# A minibinder on the methionine-rich face of an SRPBCC family protein

The binder covers a largely hydrophobic surface on its target, an SRPBCC family protein. A helical stretch rich in methionine and leucine forms most of the site, and the neighbouring strands and loops add more methionines and a polar, positively charged rim.

Target sequence: MAFTRTATIAASPDLVFSVLSDLAGAQRWMPAIQRIDSVSPDPFRLGTSWLETRKAGNRVMQSAVSVSTFQPPSQLGLHVEAKAMKGDLSFQLAPKSAGTEVTYEAQMWGRGLMRLMTGTINRMMAAEDNDIIDRLRTQVEGRRA

Starting binder, 65 residues: SAAENRARFERAKDDPMFRAMFSIWKAMKRIARERGDTSEAAKDPIAFVAAMIRDRYGVVLGDND

In silico complex, binder last:
Amino acid sequence: MAFTRTATIAASPDLVFSVLSDLAGAQRWMPAIQRIDSVSPDPFRLGTSWLETRKAGNRVMQSAVSVSTFQPPSQLGLHVEAKAMKGDLSFQLAPKSAGTEVTYEAQMWGRGLMRLMTGTINRMMAAEDNDIIDRLRTQVEGRRA
Amino acid sequence: SAAENRARFERAKDDPMFRAMFSIWKAMKRIARERGDTSEAAKDPIAFVAAMIRDRYGVVLGDND
Repeated sequence: MAFTRTATIAASPDLVFSVLSDLAGAQRWMPAIQRIDSVSPDPFRLGTSWLETRKAGNRVMQSAVSVSTFQPPSQLGLHVEAKAMKGDLSFQLAPKSAGTEVTYEAQMWGRGLMRLMTGTINRMMAAEDNDIIDRLRTQVEGRRA
Repeated sequence: SAAENRARFERAKDDPMFRAMFSIWKAMKRIARERGDTSEAAKDPIAFVAAMIRDRYGVVLGDND
């Protein structure tokens, strides 16, 4: 089952989208990311891809991430492929009088035997990403200052 | 210690998320054994779930759990 969060950030959709598409800054608001490697050639676009290393307890997990939806400044979608799981993440940005309404949606699936863990994986991701838009807001506000 | 691990297990065992993860971990081991599958494709998920349990609950699982 997909996990969804919605909140408003007091900044333009262009500014919010610029933070979402800034791989060099990704670790500042997504601290689980340990490394980003093998970034495809510029510019950031549909099909942009990279290898992402995340720390999960004492284990290090690597995944291939690609931009699956690219509609600046309103939509960014990412597809994730890893040995144990795969998934889809999306940010949708709608202009509002107070700034930008951001909707984050994420869904993961286990691969092979990890298919049994699909429900558990999604529940854990929902808990871990509960404050993802708050973290994004802090990063966006740092850009405005 | 083994005593500290047992205590953590006793505290975790009634948690619905722990019960789900532990049950799945056992099922993965059973499926791999029934298939005679000693490959990394079978071992990696088992180790991954054990690591998730350790990270979340502090419980260390062994081959005999």

The binder's second helix lies along target L113, M114, L116, M117, T120 and M124. Its third helix shares that patch and reaches across to target R59, M61, K83 and M85. All the structures and binding effects described here are computed predictions, not measurements. Each step edits the baseline, meaning the best design so far.

## The hydrophobic centre

The first step is F48→W, on the binder's third helix, where the phenylalanine rests against target M61, M85 and M114. Predicted binding strength seems about level with the baseline, which stays as it is. The tryptophan keeps target M61 and M114 but loses M85, so there appears to be room for a larger ring, with no evident benefit in this background.

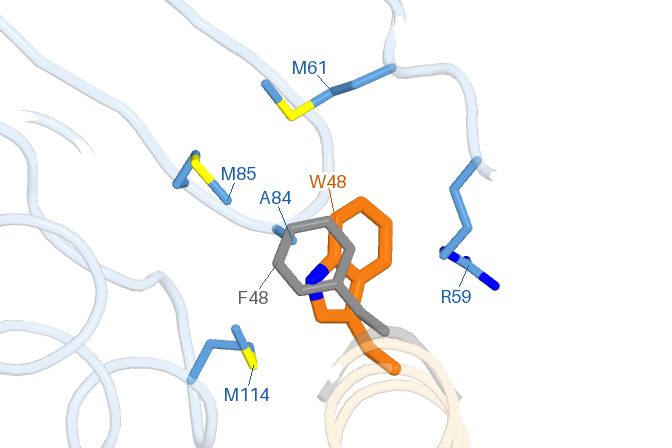
F48→W, with the old side chain in gray, the new one in orange, and target R59, M61, A84, M85 and M114 in blue. Each close-up shows one of several predicted models, with close polar atoms joined by dashes; some don't hold up in repeat predictions, and the text doesn't count them.

Next, M17→V and P45→I come together. Binder M17, on the second helix, touches target T120 and M124, while binder P45, on the third, meets target L113 and M114. In this binder, the pair is predicted to reduce binding sharply, and it is dropped. No reliable bound arrangement emerges. Both replacements branch close to the backbone and may fit poorly, but their effects cannot be separated.

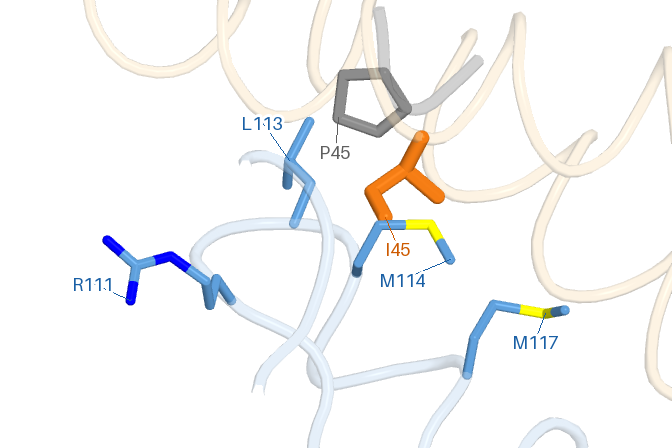
P45→I laid onto the earlier design's pose, near target L113, M114 and M117.

F48→Y with V49→K changes the binder's aromatic residue and its neighbour, a valine lying against target M114 and M117. Computed affinity is far down, so the baseline stands. The variant has no dependable placement. A lysine charge among methionines is the likelier problem, although the tyrosine hydroxyl could also contribute.

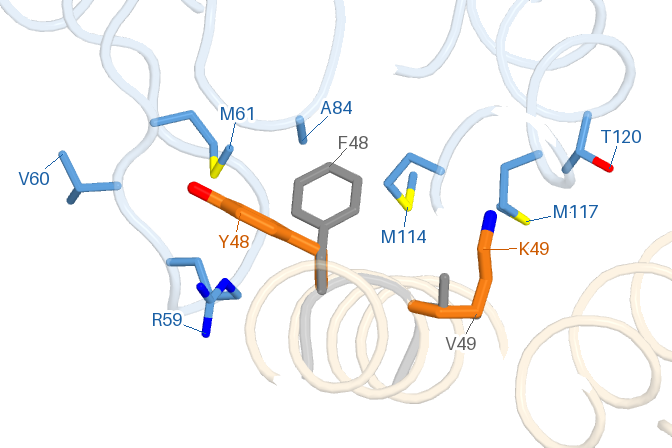
F48→Y and V49→K laid onto the earlier design's pose, with target R59, M61, M114 and M117.

## The far end of the second helix and the polar rim

R35→M replaces an arginine late in the binder's second helix that has no lasting contact with the target. The predicted verdict is detrimental, and the arginine stays. Methionine makes no lasting contact either, so the interface does not explain the loss.

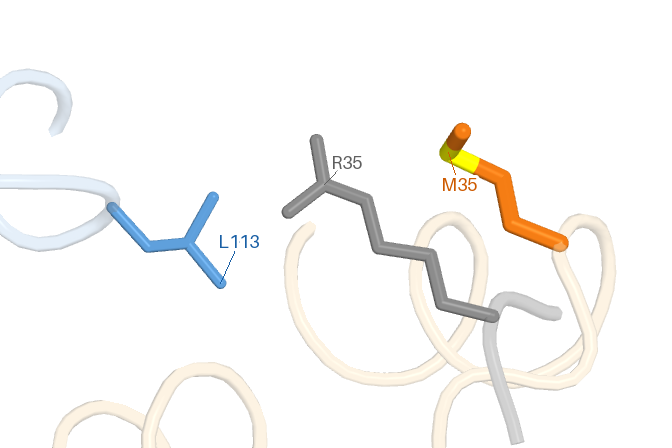
R35→M, shown with target L113.

M28→Y puts an aromatic ring where a second-helix methionine nestles against target L113 and M114. This form of the binder is expected to grip far less tightly and is set aside. Its contacts cannot be assigned with confidence. Methionine can bend around its neighbours, and a broad, rigid ring probably cannot follow the same path.

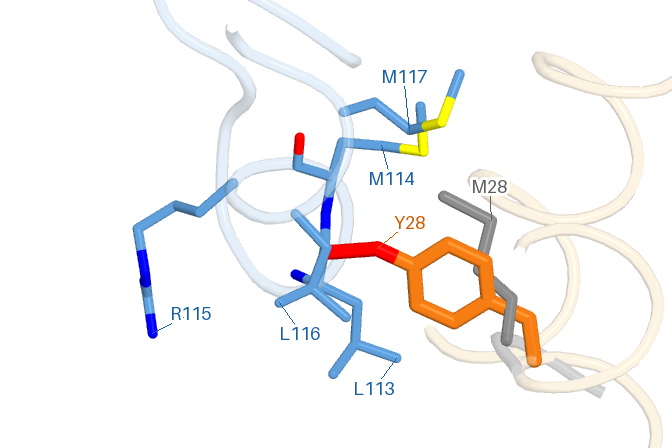
M28→Y beside target L113, M114, L116 and M117.

I31→V with D55→E makes conservative changes at the margins. Binder I31, on the second helix, grazes target L113 and L116, and binder D55, on the third, brushes target A56, G57 and N58. The variant is predicted to associate much less readily than the baseline, and neither edit is kept. No convincing complex forms, and such light contacts do not explain so large a loss or show which edit causes it.

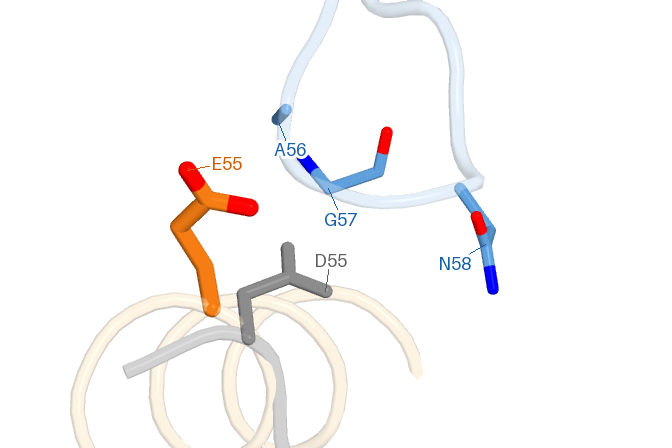
D55→E beside target A56, G57 and N58.

The same lightly touching binder residues then change to I31→Y and D55→I. Modelled binding strength seems far lower, leaving the baseline in place. The binder's position is again uncertain. Tyrosine might crowd the target's leucines, or isoleucine might suit the polar rim poorly, and the pair cannot distinguish these possibilities.

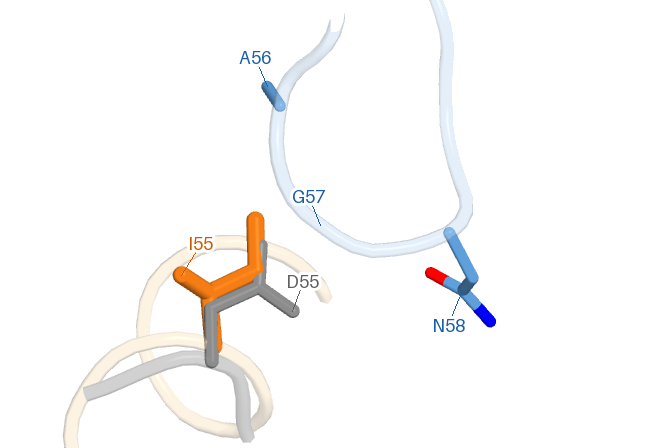
D55→I beside target A56, G57 and N58.

A51→S adds a hydroxyl to a third-helix alanine that sits against target R59. The edit is predicted to boost binding, and this variant becomes the baseline. Serine keeps the packing and adds a hydrogen bond to target R59. That plausibly explains the gain, since a small polar group can engage the rim while needing little extra room.

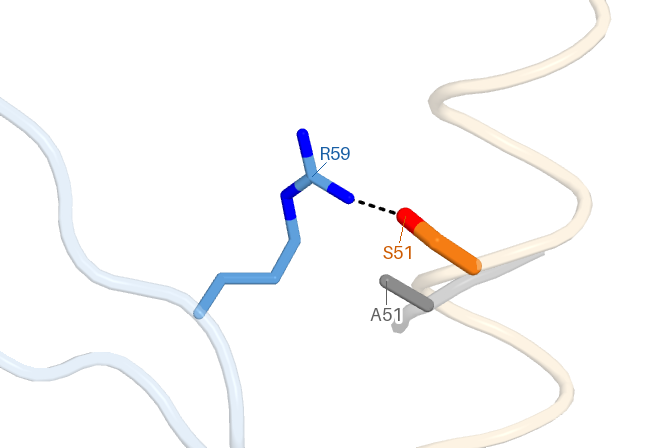
A51→S next to target R59.

M28→R brings a charge to the binder methionine that, in this baseline, contacts target L113, M114 and L116. Predicted affinity drops steeply, and the methionine is retained. There is no trustworthy bound structure to inspect. Arginine is long and flexible too, but its charged tip is probably costly to bury among these nonpolar side chains.

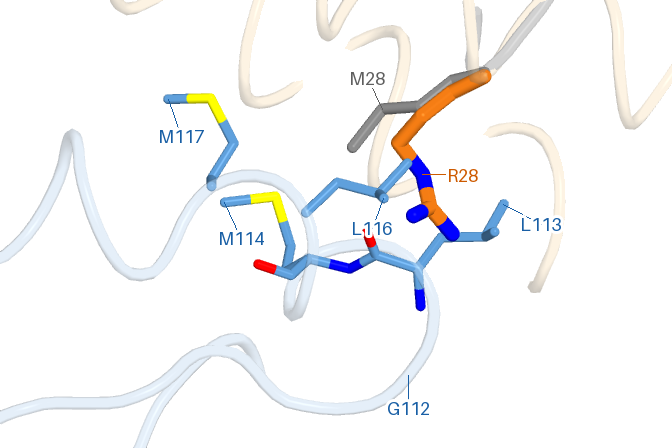
M28→R laid onto the earlier design's pose, among target L113, M114, L116 and M117.

## Along the third helix

The following step combines D14→Q with F48→W. Binder D14, on the first helix, has no persistent target contact, while binder F48 now lies against target R59, M61, A84, M85 and M114. The computed verdict is beneficial, and both edits join S51 in the baseline.

Binder Q14 stays clear of the target and W48 keeps the same partners, but contacts shift elsewhere. Binder D55 gains a hydrogen bond to the backbone of target N58. Binder D44 loses its salt bridge to target K83, and binder M17 and V49 let go of target T120 and M114, respectively. This looks like a small reseating of the binder. Tryptophan alone makes little difference in the starting design and glutamine is never tried alone, so neither can take the credit.

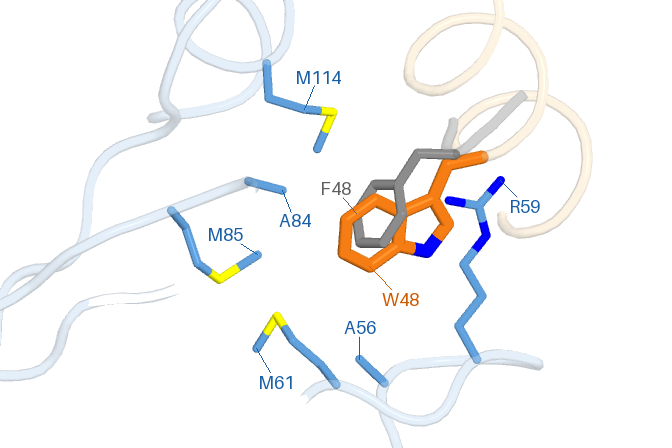
F48→W among target A56, R59, M61, A84, M85 and M114.

A41→K lengthens a third-helix residue that only just reaches target L113. This form is predicted to grip about as tightly as the baseline and is not carried forward. Lysine likewise only skims target L113, while binder D55 shifts its packing from target N58 to G57. The charge can presumably remain in solvent.

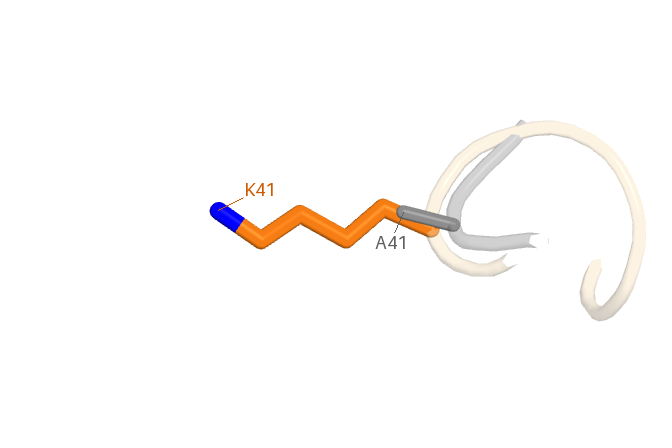
A41→K, with no target residue close enough to be drawn.

S51→G removes the binder's serine side chain, which in the current baseline lightly touches target N58. The variant is expected to associate less readily, so serine stays. Glycine grazes target R59, binder D44 trades its salt bridge from target R59 to K83, and binder M52 gains packing against target M117 and M124. Glycine may loosen the helix or alter its seating. Serine's earlier hydrogen bond to target R59 is already absent from this baseline, so its loss cannot be the reason.

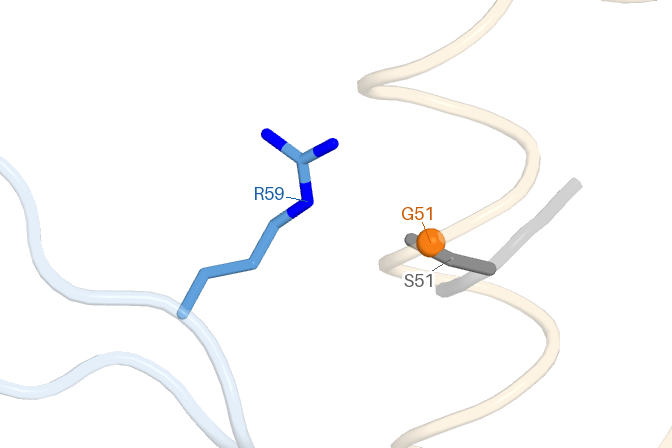
S51→G next to target R59.

## Against the target's helical stretch

M17→N and M28→Y both alter the binder's second helix, where M17 now contacts target R123 and M124, and M28 contacts target L113, M114 and L116. Predicted binding strength is far below the baseline's, and both edits are discarded. No clear docking emerges. Since M28→Y alone produces a large loss in the starting design, this step says little about the asparagine.

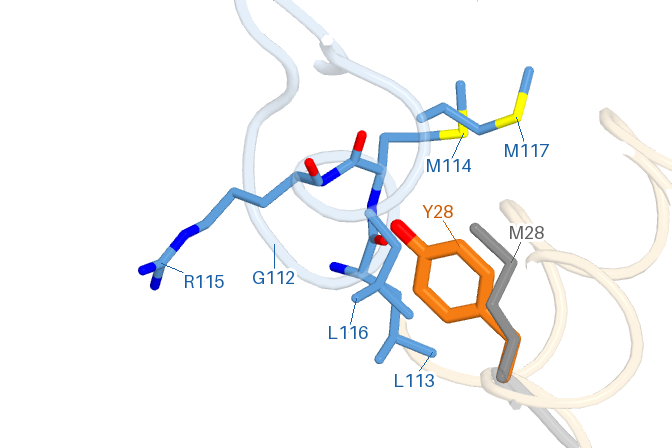
M28→Y laid onto the earlier design's pose, with target L113, M114, L116 and M117.

P45→V changes only the binder proline that sits against target L113 and M114. The edit greatly reduces modelled binding, and proline is kept. The variant cannot be placed reliably. Valine is similar in size and also nonpolar, which suggests that proline's ring shape or backbone constraint matters. The earlier pair containing P45→I is consistent with that reading.

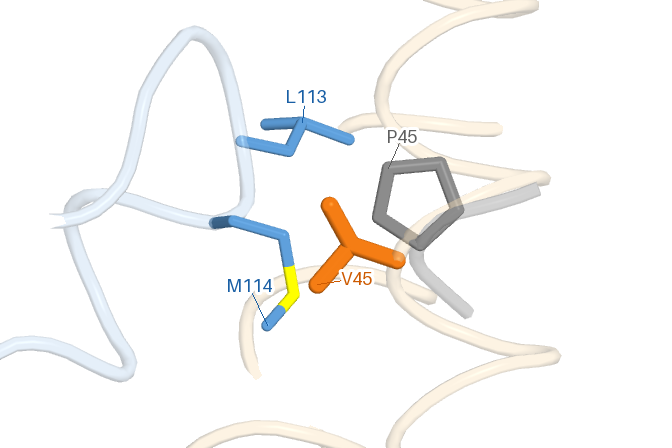
P45→V laid onto the earlier design's pose, beside target L113 and M114.

M21→R replaces a second-helix methionine lying across target M117, T120 and M124. Computed affinity is heavily down, and the baseline holds. No well-defined complex results, probably because the arginine would have to shed water in a mostly nonpolar site, close to the like charge of target R123.

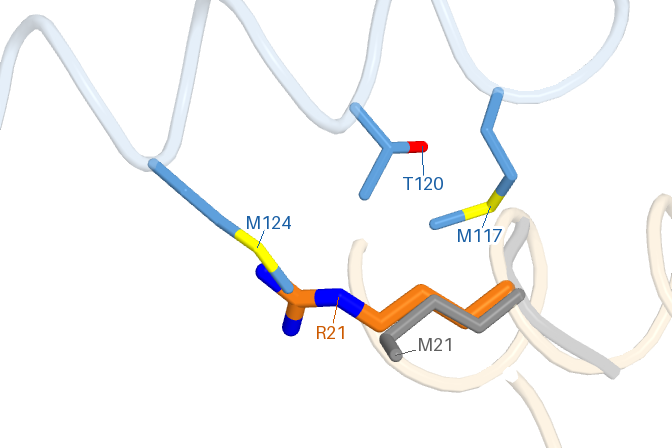
M21→R laid onto the earlier design's pose, facing target M117, T120 and M124.

R56→P falls late in the binder's third helix, where the arginine makes only glancing contact with target M124. The prediction is strongly detrimental, so the edit is dropped. The bound arrangement is unresolved. Proline lacks the backbone amide hydrogen that a helix relies on, so distortion of the binder is a likelier cause than the lost contact.

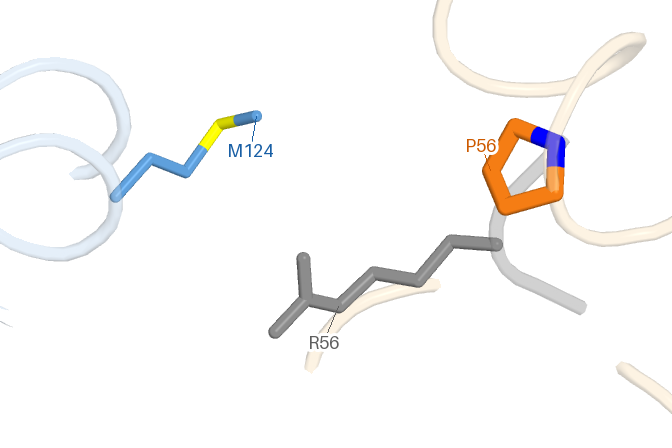
R56→P near target M124.

I24→A trims a second-helix isoleucine that presses against target L116 and M117. The alanine form is predicted to grip more tightly and becomes the baseline. It still reaches both target residues, although binder D55 loses its hydrogen bond to the backbone of target N58. A methyl group apparently suffices here, and less bulk may let the helices settle together more comfortably.

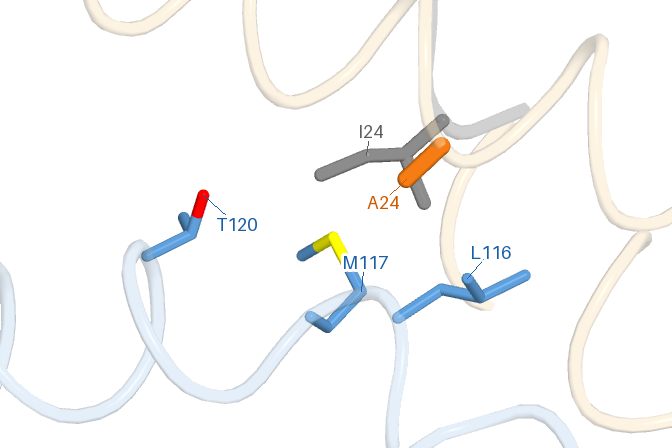
I24→A facing target L116, M117 and T120.

M28→W places the largest aromatic side chain where the binder's methionine meets target L113, M114 and L116. The variant is expected to associate far less readily and is not retained. Its contacts are too uncertain to describe. Together with the tyrosine and arginine results, this suggests a site that needs a slim, flexible, uncharged side chain.

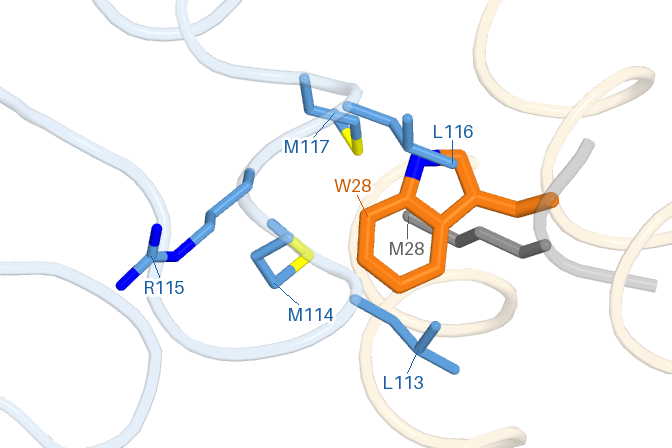
M28→W beside target L113, M114, L116 and M117.

A24→L returns bulk to the binder position where alanine contacts target L116 and M117. Computed binding strength seems far lower than the baseline's, so alanine remains. No credible placement is found. Alanine outranks both isoleucine and leucine, which points to limited space between the helices.

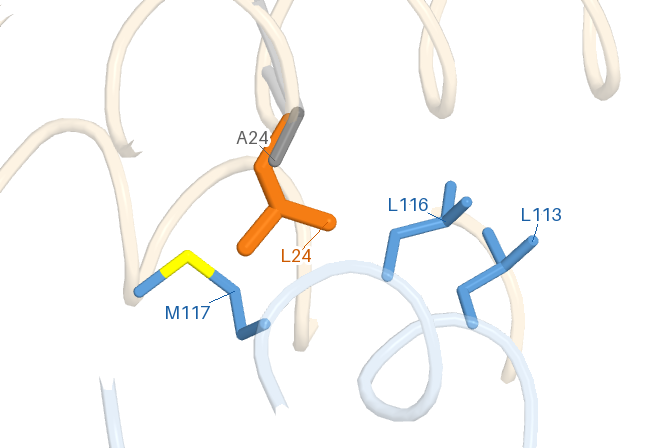
A24→L laid onto the earlier design's pose, against target L113, L116 and M117.

## The interface as a whole

The best design carries D14→Q, I24→A, F48→W and A51→S. It ranks far above the start in predicted binding, and its interface is modelled with confidence.

Final binder: SAAENRARFERAKQDPMFRAMFSAWKAMKRIARERGDTSEAAKDPIAWVASMIRDRYGVVLGDND

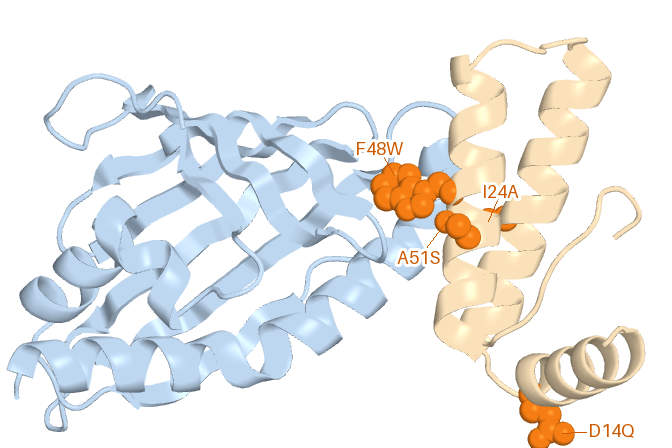
The final complex, with the target in pale blue, the binder in pale orange, and the side chains that differ from the start as orange spheres.

Against the target's helical stretch, the predictions favor nonpolar side chains closely matched to the available space. That means flexible methionine at binder 21, against target M117 and T120, and at 28, against target L113, M114 and L116, with a small alanine at 24 and proline at 45. Binder M17, I31, V49 and M52 complete this surface, though no single edit tests their individual needs.

Toward the strands and rim, the predictions favor a large aromatic at binder 48 and a small polar serine at 51. Binder W48 lies against target R59, M61, A84, M85 and M114, and joins binder S51 and D55 in hydrogen bonding to target N58. Binder D44 supplies a salt bridge to target R59.

The predictions argue against charge in the hydrophobic patch, aromatic rings at binder 28, bulk at 24, glycine at 51 and proline at 56. They also favor keeping binder P45, and keeping R35 over methionine even though it makes no lasting contact with the target.